Interviewer: The target is acyl carrier protein: MLFWFNQSKKRDKFLQRPDMSDEEFLHGIQLSSEAARKTVKCCRTELSKSFRLSPEKLYPDDKFRDIISLPTPEWDMMDLLFPLEEALGIGIDEEQVPDWTGKTVTLGGWIVDFLSRPATTIAIKECGDN

The starting antibody Fv, numbered sequentially along each chain, with H: and L: marking its residues and target residues unprefixed, is: VH: DVKLQESGGGSVKLGGSLKLSCVVSGFTFGNYTMSWVRQTPEKRLELVAVIGMFGSRTYYPDNVKGRFTISRDNAENTLYLQMSSLKSEDTALYYCARNTLTSRSLDYWGQGTSVTVSS VL: DIQLTQSPASLAVSLGQRATISCRASQSVIYYRKNLLHWYQHKPGQPPKLLIKYASTLESGVPARFSGSGSGTDFTLNIHPVEEEDTATYYCQHYYNYPMTFGGGTKLEIK

Co-folded model of the target and the binder:
């Protein structure tokens, strides 16, 4: 009974708050690049599909583990990473994936860390080079 | 250095029970899906169980479902396999393995622990 | 379940020659334009070792004499030139969906 009540409150925490646009999200993490826009949109879209949320209800300060611990059918990190590879037009290797289950890791923080990793920066630049 | 070490294997009679353990180090255990894979006497590799990062999502092939339970203790860096109602076809070398984040492959394996089921 | 059929079940190859191992999937294993098919080497007395992921990408530290090819349902592992240390059983594995499955294995011996 108490466990069920706590699971319902976790989902309601996301669903019962104001909408946040992708631009507001990007402002909150102080990024404006096209890669950042694609990453924010992809992460919010795919996590919402996987965990029955709405993209507009995912905020930069949300704990990543609070999202991915919600009840869902089979899911693993590749269900986020493969769409992200397609959205960015790059490959993503193990070294590019930040810690995502730590108690202090936020969705916004994870995105900033991912985009700042040298291998990711190089891959995005090579994709866009003339 | 990534290390996985299985233990708890041994000989057991038909219908018996056994609990395997796998202690891990060298990586953030809580970030990874983990698997048990066994090698049969015929040298075939078979998935036995998969467990998600928080321990709530599990998968079992039909031939072990209802008899085997995978679990994990992230604070103790330990993966478990509780085996019950053991059959002769469960005789195998049991490996724990780490699922990769990016390729759905098994990049690190332990040395294995042997389970023999006899009549 | 997706079945992986390996051939041959065993082969013996002279030092310096080419070993060719086949893996066929009962359905396509392509997910987001990647082949979720991987190859493992299992030497006696050692745990299995991941050699190749995504059909053709060598793991770090794997010698260049190993190569993988194929797409969709038909895949090949090549070893050229074969060396004595390559004596092992080789397995293909998919994880396109649950459950992951392995091929039956191919035992390589040096004659």
């Amino acid at each position: 009974m108490l466990f069920w009540f706590n699971q319902s409150k976790k989902r309601d925490k996301f669903l019962q708050r104001p909408d946040m646009s992708d631009e507001e999200f990007l402002h909150g993490i102080q990024l404006s690049s096209e890669a950042a826009r694609k990453t924010v949109k992809c992460c919010r879209t795919e996590l919402s599909k996987s965990f029955r949320l709405s993209p507009e209800k995912l905020y930069p300060d949300d704990k990543f583990r609070d999202i991915i611990s919600l009840p869902t059918p089979e899911w693993d990190m590749m269900d986020l990473l493969f769409p992200l590879e397609e959205a960015l037009g790059i490959g993503i290797d193990e070294e590019q994936v930040p810690d995502w289950t730590g108690k202090t890791v936020t969705l916004g923080g994870w995105i900033v860390d991912f985009l700042s990793r040298p291998a990711t920066t190089i891959a995005i630049k090579e994709c866009g080079d003339n | 250095d990534v290390k996985l070490q299985e233990s708890g294997g041994g000989s057991v009679k038909l219908g018996g029970s056994l609990k395997l353990s796998c202690v891990v180090s060298g990586f953030t255990f809580g970030n990874y899906t983990m698997s048990w894979v066994r090698q049969t006497p015929e040298k075939r590799l078979e998935l036995v169980a998969v467990i998600g990062m928080f321990g709530s999502r599990t998968y079992y092939p039909d031939n072990v479902k209802g008899r085997f339970t995978i679990s994990r203790d992230n604070a103790e860096n330990t993966l478990y396999l509780q085996m019950s109602s053991l059959k002769s076809e469960d005789t195998a070398l049991y490996y724990c393995a780490r699922n990769t984040l990016t390729s759905r492959s098994l990049d690190y394996w332990g040395q294995g622990t042997s389970v023999t089921v006899s009549s | 379940d997706i079945q992986l059929t390996q051939s041959p079940a065993s082969l013996a190859v002279s030092l310096g020659q080419r070993a060719t191992i086949s893996c066929r999937a009962s359905q396509s294993v392509i997910y987001y334009r990647k082949n979720l098919l991987h190859w493992y080497q299992h030497k006696p007395g050692q745990p299995p070792k991941l050699l190749i992921k995504y059909a053709s990408t060598l793991e770090s530290g794997v010698p260049a004499r190993f190569s993988g090819s194929g797409s969709g349902t038909d895949f090949t592992l090549n070893i050229h030139p074969v060396e004595e240390e390559d004596t092992a059983t080789y397995y293909c594995q998919h994880y396109y969906n649950y459950p992951m499955t392995f091929g039956g294995g191919t035992k390589l011996e040096i004659k």

Designer: Nothing here is measured in a lab; every structure and effect is a computed prediction.

Interviewer: Weaker or stronger: the binder with H:Leu101Trp, in CDR-H3?

Designer: Neither, as predicted. Tryptophan keeps leucine's backbone hydrogen bond to Glu94 and its packing against Val97 and Trp100, although neighbouring H:Thr102 loses its hydrogen bonds to Glu94. The extra bulk seems tolerated without helping, so the starting design remains the incumbent, the best so far.

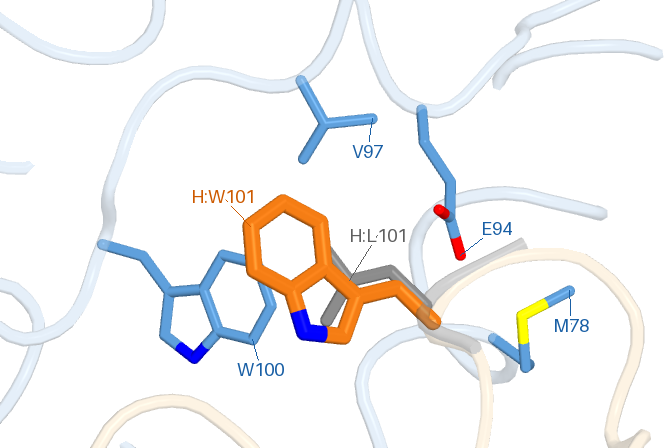
H:Leu101Trp beside Glu94, Val97 and Trp100, with the old side chain gray, the new one orange and target residues blue. These views use one predicted model apiece and draw its polar contacts as dashes; the text goes by what most predictions agree on, which may be fewer bonds.

Interviewer: How would H:Gly30Tyr in CDR-H1, with L:Tyr31Ile in CDR-L1, change engagement with the target?

Designer: It greatly weakens predicted engagement. In the incumbent, H:Gly30 grazes Thr101, while L:Tyr31 hydrogen-bonds to Asp79 and rests against Phe82. The variant cannot be placed reliably on the target, so neither mutation can be singled out.

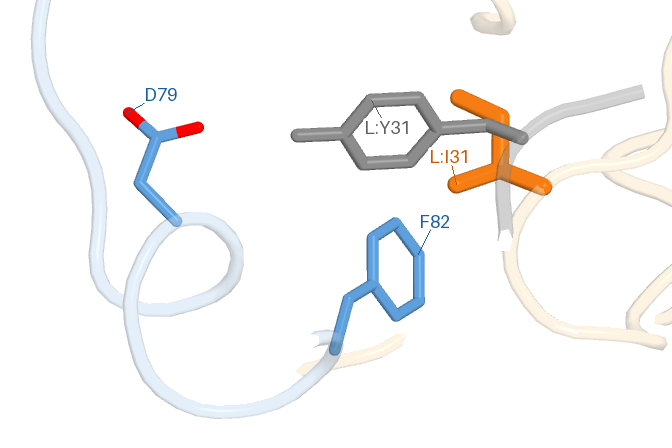
L:Tyr31Ile with target residues Asp79 and Phe82.

Interviewer: Does H:Met53Pro, in CDR-H2, bind less or more avidly than the incumbent?

Designer: More avidly, by prediction. Methionine lies against Trp75 and Trp100; proline lies against Trp100 and Thr101. The H:Gly30 backbone gains a hydrogen bond to Thr101, while H:Phe54 leaves Ser69. Proline's rigid ring may settle the loop against this patch. This variant becomes the incumbent.

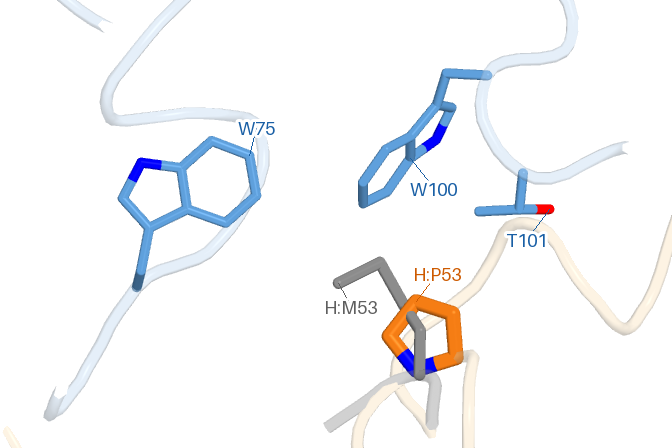
H:Met53Pro with Trp75, Trp100 and Thr101.

Interviewer: Characterise the effect of H:Thr100Arg with H:Leu101Met, both in CDR-H3.

Designer: Neutral: predicted binding is essentially unaltered. Arginine packs against Glu94, which threonine only brushes, and methionine reproduces leucine's contacts with Glu94, Val97 and Trp100. One hydrophobic side chain apparently substitutes for another. Neither mutation is kept.

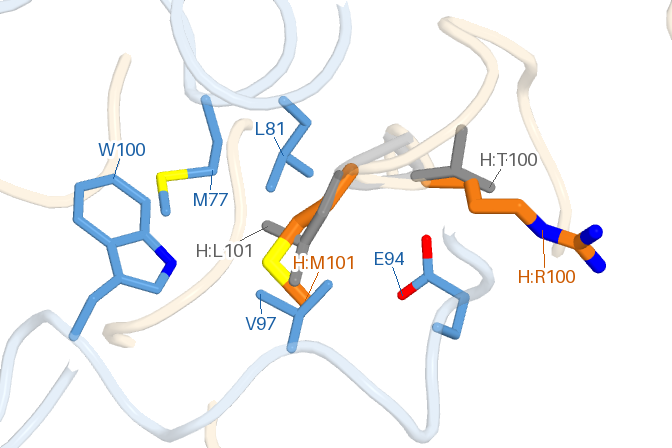
H:Leu101Met and H:Thr100Arg near Glu94, Val97 and Trp100.

Interviewer: Is binding enhanced by H:Thr102Tyr, in the same loop?

Designer: No, predicted binding is diminished. Threonine touches Asp93 and hydrogen-bonds to Glu94 through both backbone and side chain. Tyrosine reaches Leu81 and the Ile92 backbone and still touches Glu94, but loses both bonds to it. Contacts with Val97, Trp100 and Thr101 also thin out, suggesting the large ring shifts the fit.

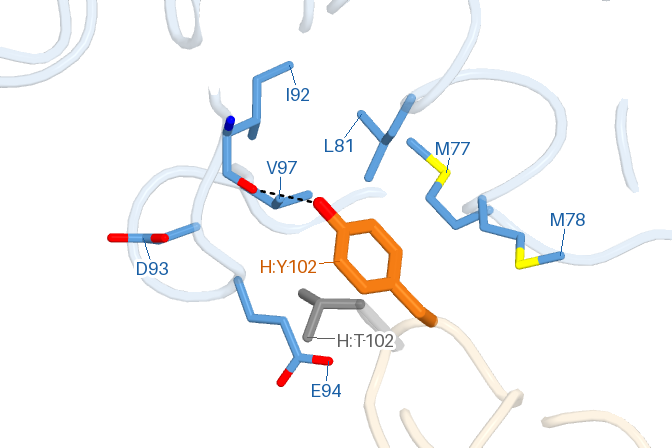
H:Thr102Tyr near Leu81, Ile92 and Glu94, with the old binder laid onto the new pose.

Interviewer: Does H:Arg57Leu, in CDR-H2, make the association less stable?

Designer: Yes, the modelled association becomes less stable. Arginine hydrogen-bonds to the backbone of Ile68 and Leu70. Leucine's side chain cannot donate such bonds, and its new contact with Pro73 apparently fails to compensate. Arginine stays.

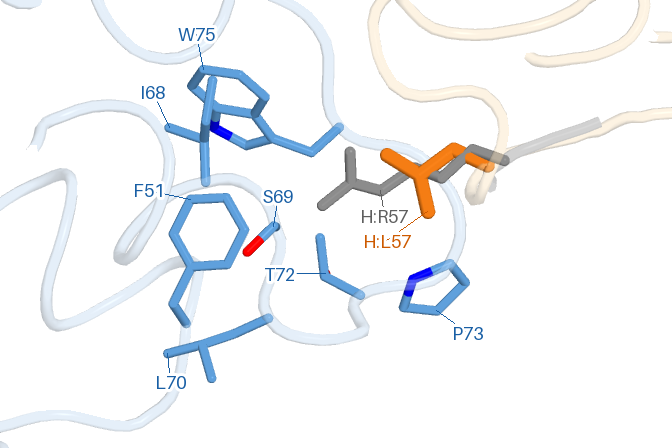
H:Arg57Leu with Ile68, Leu70 and Pro73.

Interviewer: Weaker or stronger: H:Leu101Asn and H:Thr102Arg, together with L:Lys34Ile in CDR-L1?

Designer: Far weaker, in the prediction. Asparagine contacts Met77 and Met78 but abandons Val97 and Trp100. Arginine forms a salt bridge with Glu85 but lacks threonine's side-chain bond to Glu94. Isoleucine stays against Phe82 and forfeits lysine's bridge to Glu85. Lost hydrophobic packing is one plausible cause, though the three mutations cannot be separated.

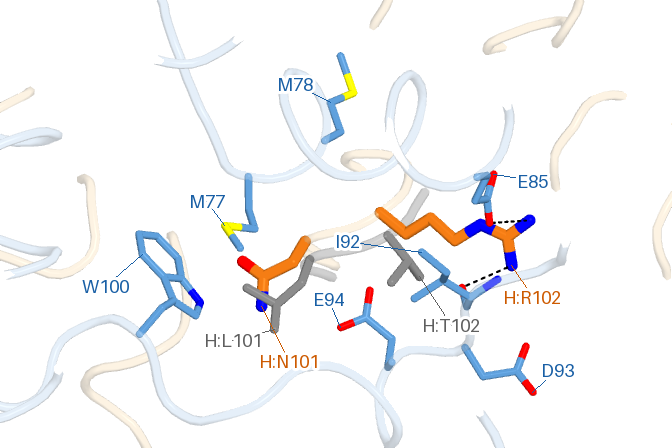
H:Thr102Arg and H:Leu101Asn near Met78, Glu85, Glu94 and Trp100.

Interviewer: How would L:Arg33Lys, in CDR-L1, change engagement?

Designer: It leaves predicted engagement about unchanged. Arginine's salt bridge with Glu86 dwindles to a glancing contact, which suggests that bridge contributes little. The incumbent stands.

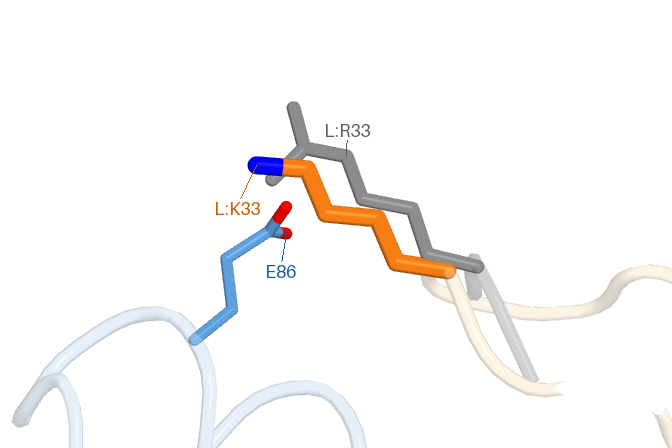
L:Arg33Lys beside Glu86.

Interviewer: With H:Phe54Leu and H:Thr58Ile, both in CDR-H2, does the variant bind less or more avidly?

Designer: More avidly, as modelled. Leucine sits against Arg65, Ile68 and Thr101 as phenylalanine does, and position H:58 has no lasting target contact before or after. The bridge from L:Arg33 to Glu86 even disappears, so the contacts don't explain the gain. Both mutations enter the incumbent.

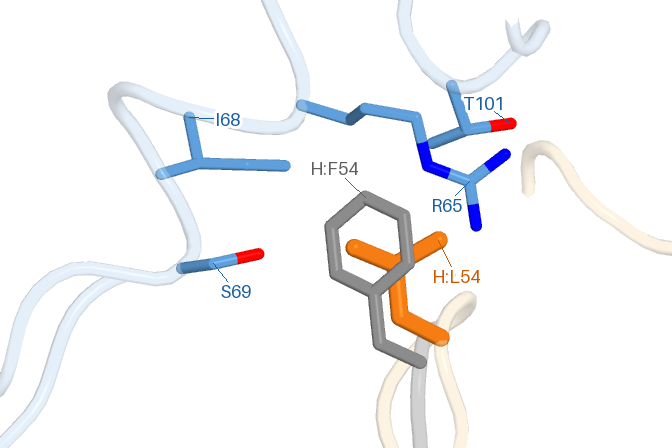
H:Phe54Leu with Arg65, Ile68, Ser69 and Thr101.

Interviewer: Characterise the effect of L:Tyr31Lys with L:Tyr95Asn, the latter in CDR-L3.

Designer: Unfavourable: predicted binding suffers. L:Tyr31 packs against Met78 and Phe82 and hydrogen-bonds to Asp79, whereas lysine only skims Met78 and Asp79. Position L:95 goes from no stable contact to brushing Met78. L:Tyr32 takes over the Asp79 bond, but L:Leu36 leaves Phe82 and H:Asn31 loses a bond to Trp100. Either mutation could be responsible, and the pair is dropped.

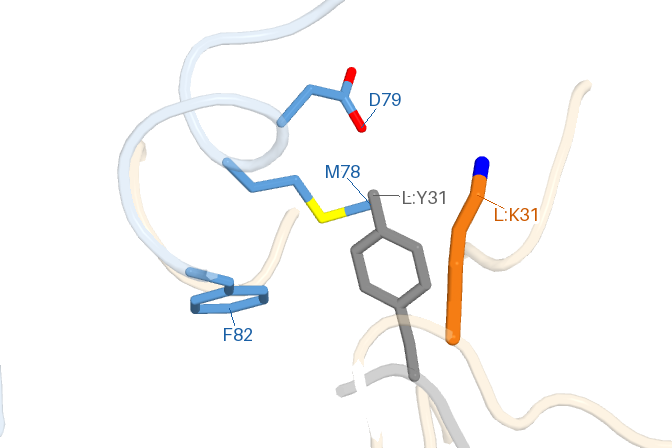
L:Tyr31Lys with Met78, Asp79 and Phe82.

Interviewer: Is binding enhanced by H:Leu54Glu?

Designer: No, it is predicted to diminish. Leucine's packing against Arg65, Ile68 and Thr101 gives way to faint contact with the last two, and no salt bridge forms with Arg65. The site seems to prefer a hydrophobic group despite that nearby positive charge.

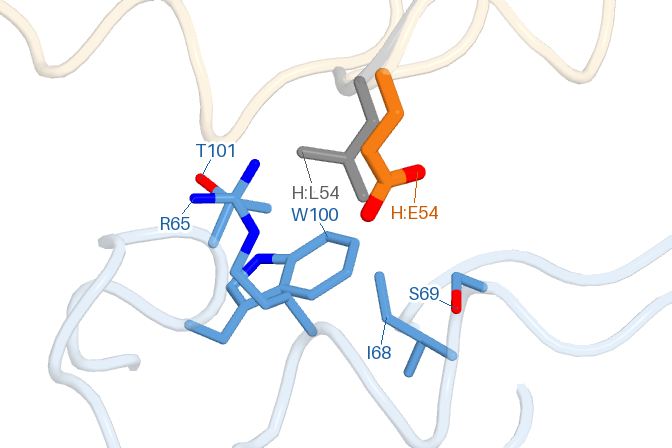
H:Leu54Glu with Arg65, Ile68 and Thr101.

Interviewer: Does combining H:Ser56Asp in CDR-H2 with L:Tyr31Lys and L:Tyr95Gly make the association less stable?

Designer: No, the computed association becomes more stable. Positions H:56 and L:95 start without lasting contacts; aspartate now grazes Ile68 and Ser69, and glycine grazes Met78. Lysine again gives up tyrosine's packing, with L:Tyr32 bonding to Asp79, and H:Arg104 gains a salt bridge to Glu74. The earlier lysine variant fares worse, so the difference presumably lies with aspartate, glycine or both. All three mutations join the incumbent.

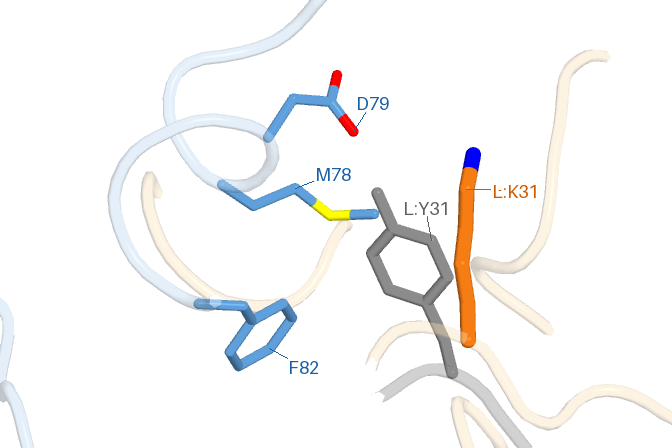
L:Tyr31Lys beside Met78, Asp79 and Phe82.

Interviewer: Weaker or stronger: the reversion L:Lys31Tyr?

Designer: Neither, by prediction. Tyrosine recovers its packing against Met78 and Phe82 and its bond to Asp79, while L:Tyr32 releases Asp79 and H:Arg104 loses Glu74. The two arrangements appear comparable, so lysine probably isn't the source of the preceding gain. The incumbent retains it.

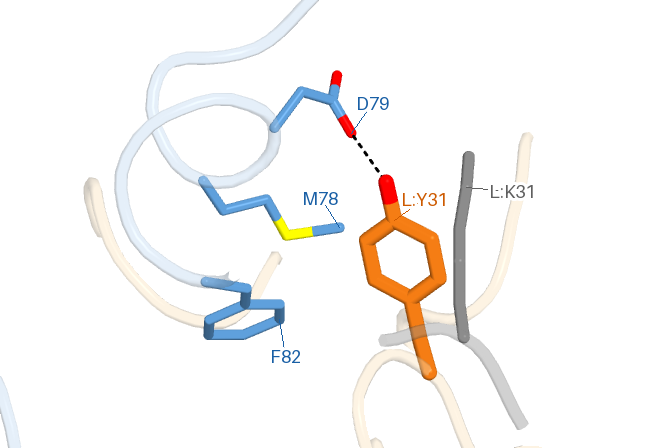
L:Lys31Tyr with Met78, Asp79 and Phe82.

Interviewer: How would H:Pro53Gln, H:Leu101Tyr and L:Lys34Arg together change engagement?

Designer: They weaken predicted engagement sharply. Each new residue keeps its predecessor's partners: Trp100 and Thr101 for glutamine; Met78, Glu94, Val97 and Trp100 for tyrosine; Phe82 and Glu85 for arginine. However, H:Asn31 loses its packing and hydrogen bonds with Trp100. That indirect loss may matter, but it can't be assigned to one mutation.

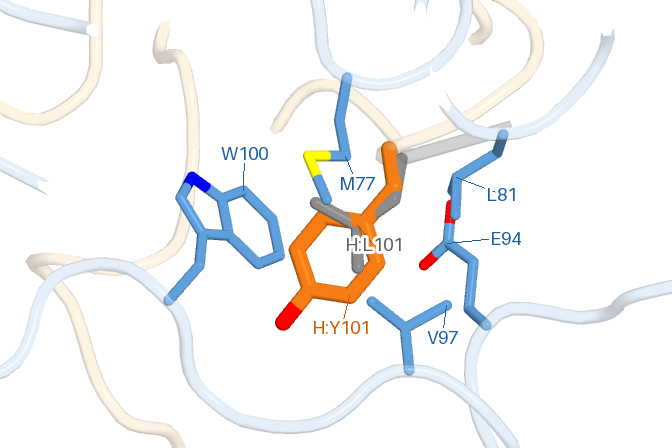
H:Leu101Tyr near Glu94, Val97 and Trp100.

Interviewer: Does L:Tyr32Val, in CDR-L1, bind less or more avidly than the incumbent?

Designer: Much less avidly, as computed. Tyrosine hydrogen-bonds to Asp79 and lies across Asp79, Phe82 and Pro83. Valine, short and without a hydroxyl, touches only Phe82 and Glu86. The backbone bond from H:Leu101 to Met78, the bridge from H:Arg104 to Glu74 and the contact of L:Tyr54 with Phe82 also vanish, so this tyrosine may help position both chains.

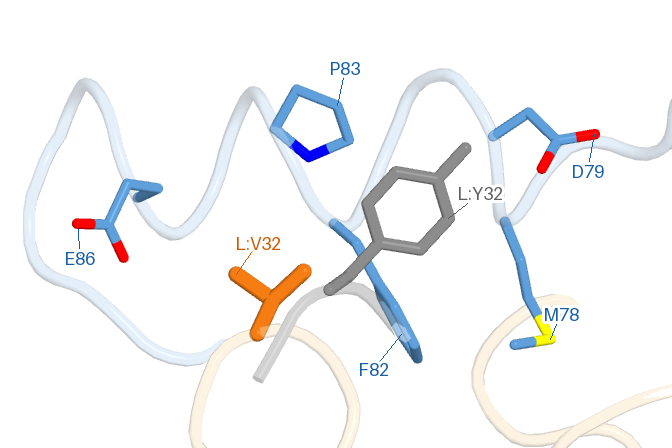
L:Tyr32Val with Asp79, Phe82, Pro83 and Glu86.

Interviewer: Characterise the effect of H:Leu54Ile with L:Arg33Thr.

Designer: Neutral: expected binding is about the same. Isoleucine preserves leucine's contacts and adds Ser69. Threonine loses the Glu86 bridge, which again looks dispensable, although a new bridge from L:Lys31 to Asp79 could offset it. Neither mutation is carried forward.

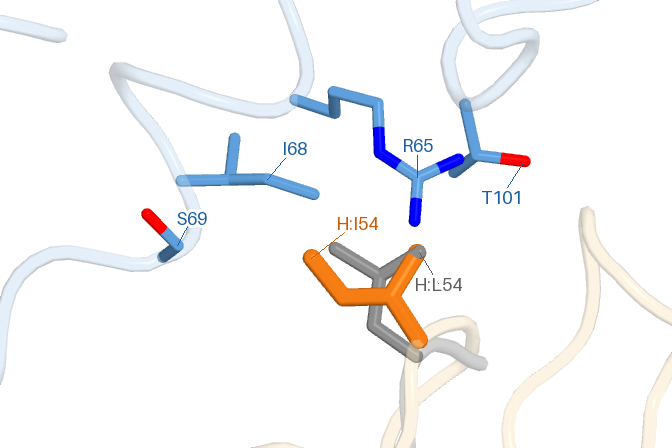
H:Leu54Ile with Arg65, Ile68, Ser69 and Thr101.

Interviewer: Which design is best overall?

Designer: The incumbent carrying H:Met53Pro, H:Phe54Leu, H:Ser56Asp, H:Thr58Ile, L:Tyr31Lys and L:Tyr95Gly. Its interface is confidently modelled, and it is predicted to bind far better than the start. Its sequence is: VH: DVKLQESGGGSVKLGGSLKLSCVVSGFTFGNYTMSWVRQTPEKRLELVAVIGPLGDRIYYPDNVKGRFTISRDNAENTLYLQMSSLKSEDTALYYCARNTLTSRSLDYWGQGTSVTVSS VL: DIQLTQSPASLAVSLGQRATISCRASQSVIKYRKNLLHWYQHKPGQPPKLLIKYASTLESGVPARFSGSGSGTDFTLNIHPVEEEDTATYYCQHGYNYPMTFGGGTKLEIK

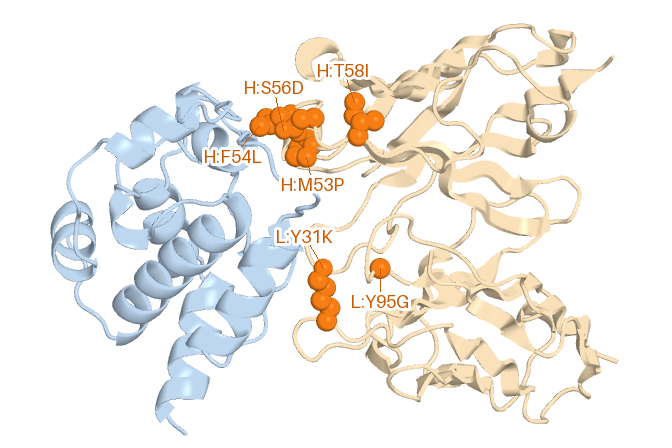
The final complex, with the target pale blue, the binder pale orange and side chains that differ from the start as orange spheres.

Interviewer: What does this target want from a binder?

Designer: The predictions favour hydrophobic packing flanked by partners for the target's acidic residues. Around Trp100 and Thr101, that means proline at H:53 and a hydrogen-bonding asparagine at H:31. Hydrophobic side chains suit H:54, against Ile68, and H:101, against Val97 and Trp100. Threonine at H:102 holds Glu94, and arginine at H:57 reaches the target's backbone.

On the light chain, they favour tyrosine at L:32, spanning Asp79, Phe82 and Pro83. L:Lys34 pairs with Glu85, and H:Arg104 with Glu74, Asp76 and Asp79, though no variant isolates either residue. L:33 appears forgiving, and L:31 accepts lysine or tyrosine in the final design.

The predictions argue against glutamate at H:54, leucine at H:57, valine at L:32 and bulky residues at H:102. They also favour preserving the bonds that neighbouring residues make, since mutations can keep their own contacts and still weaken predicted binding.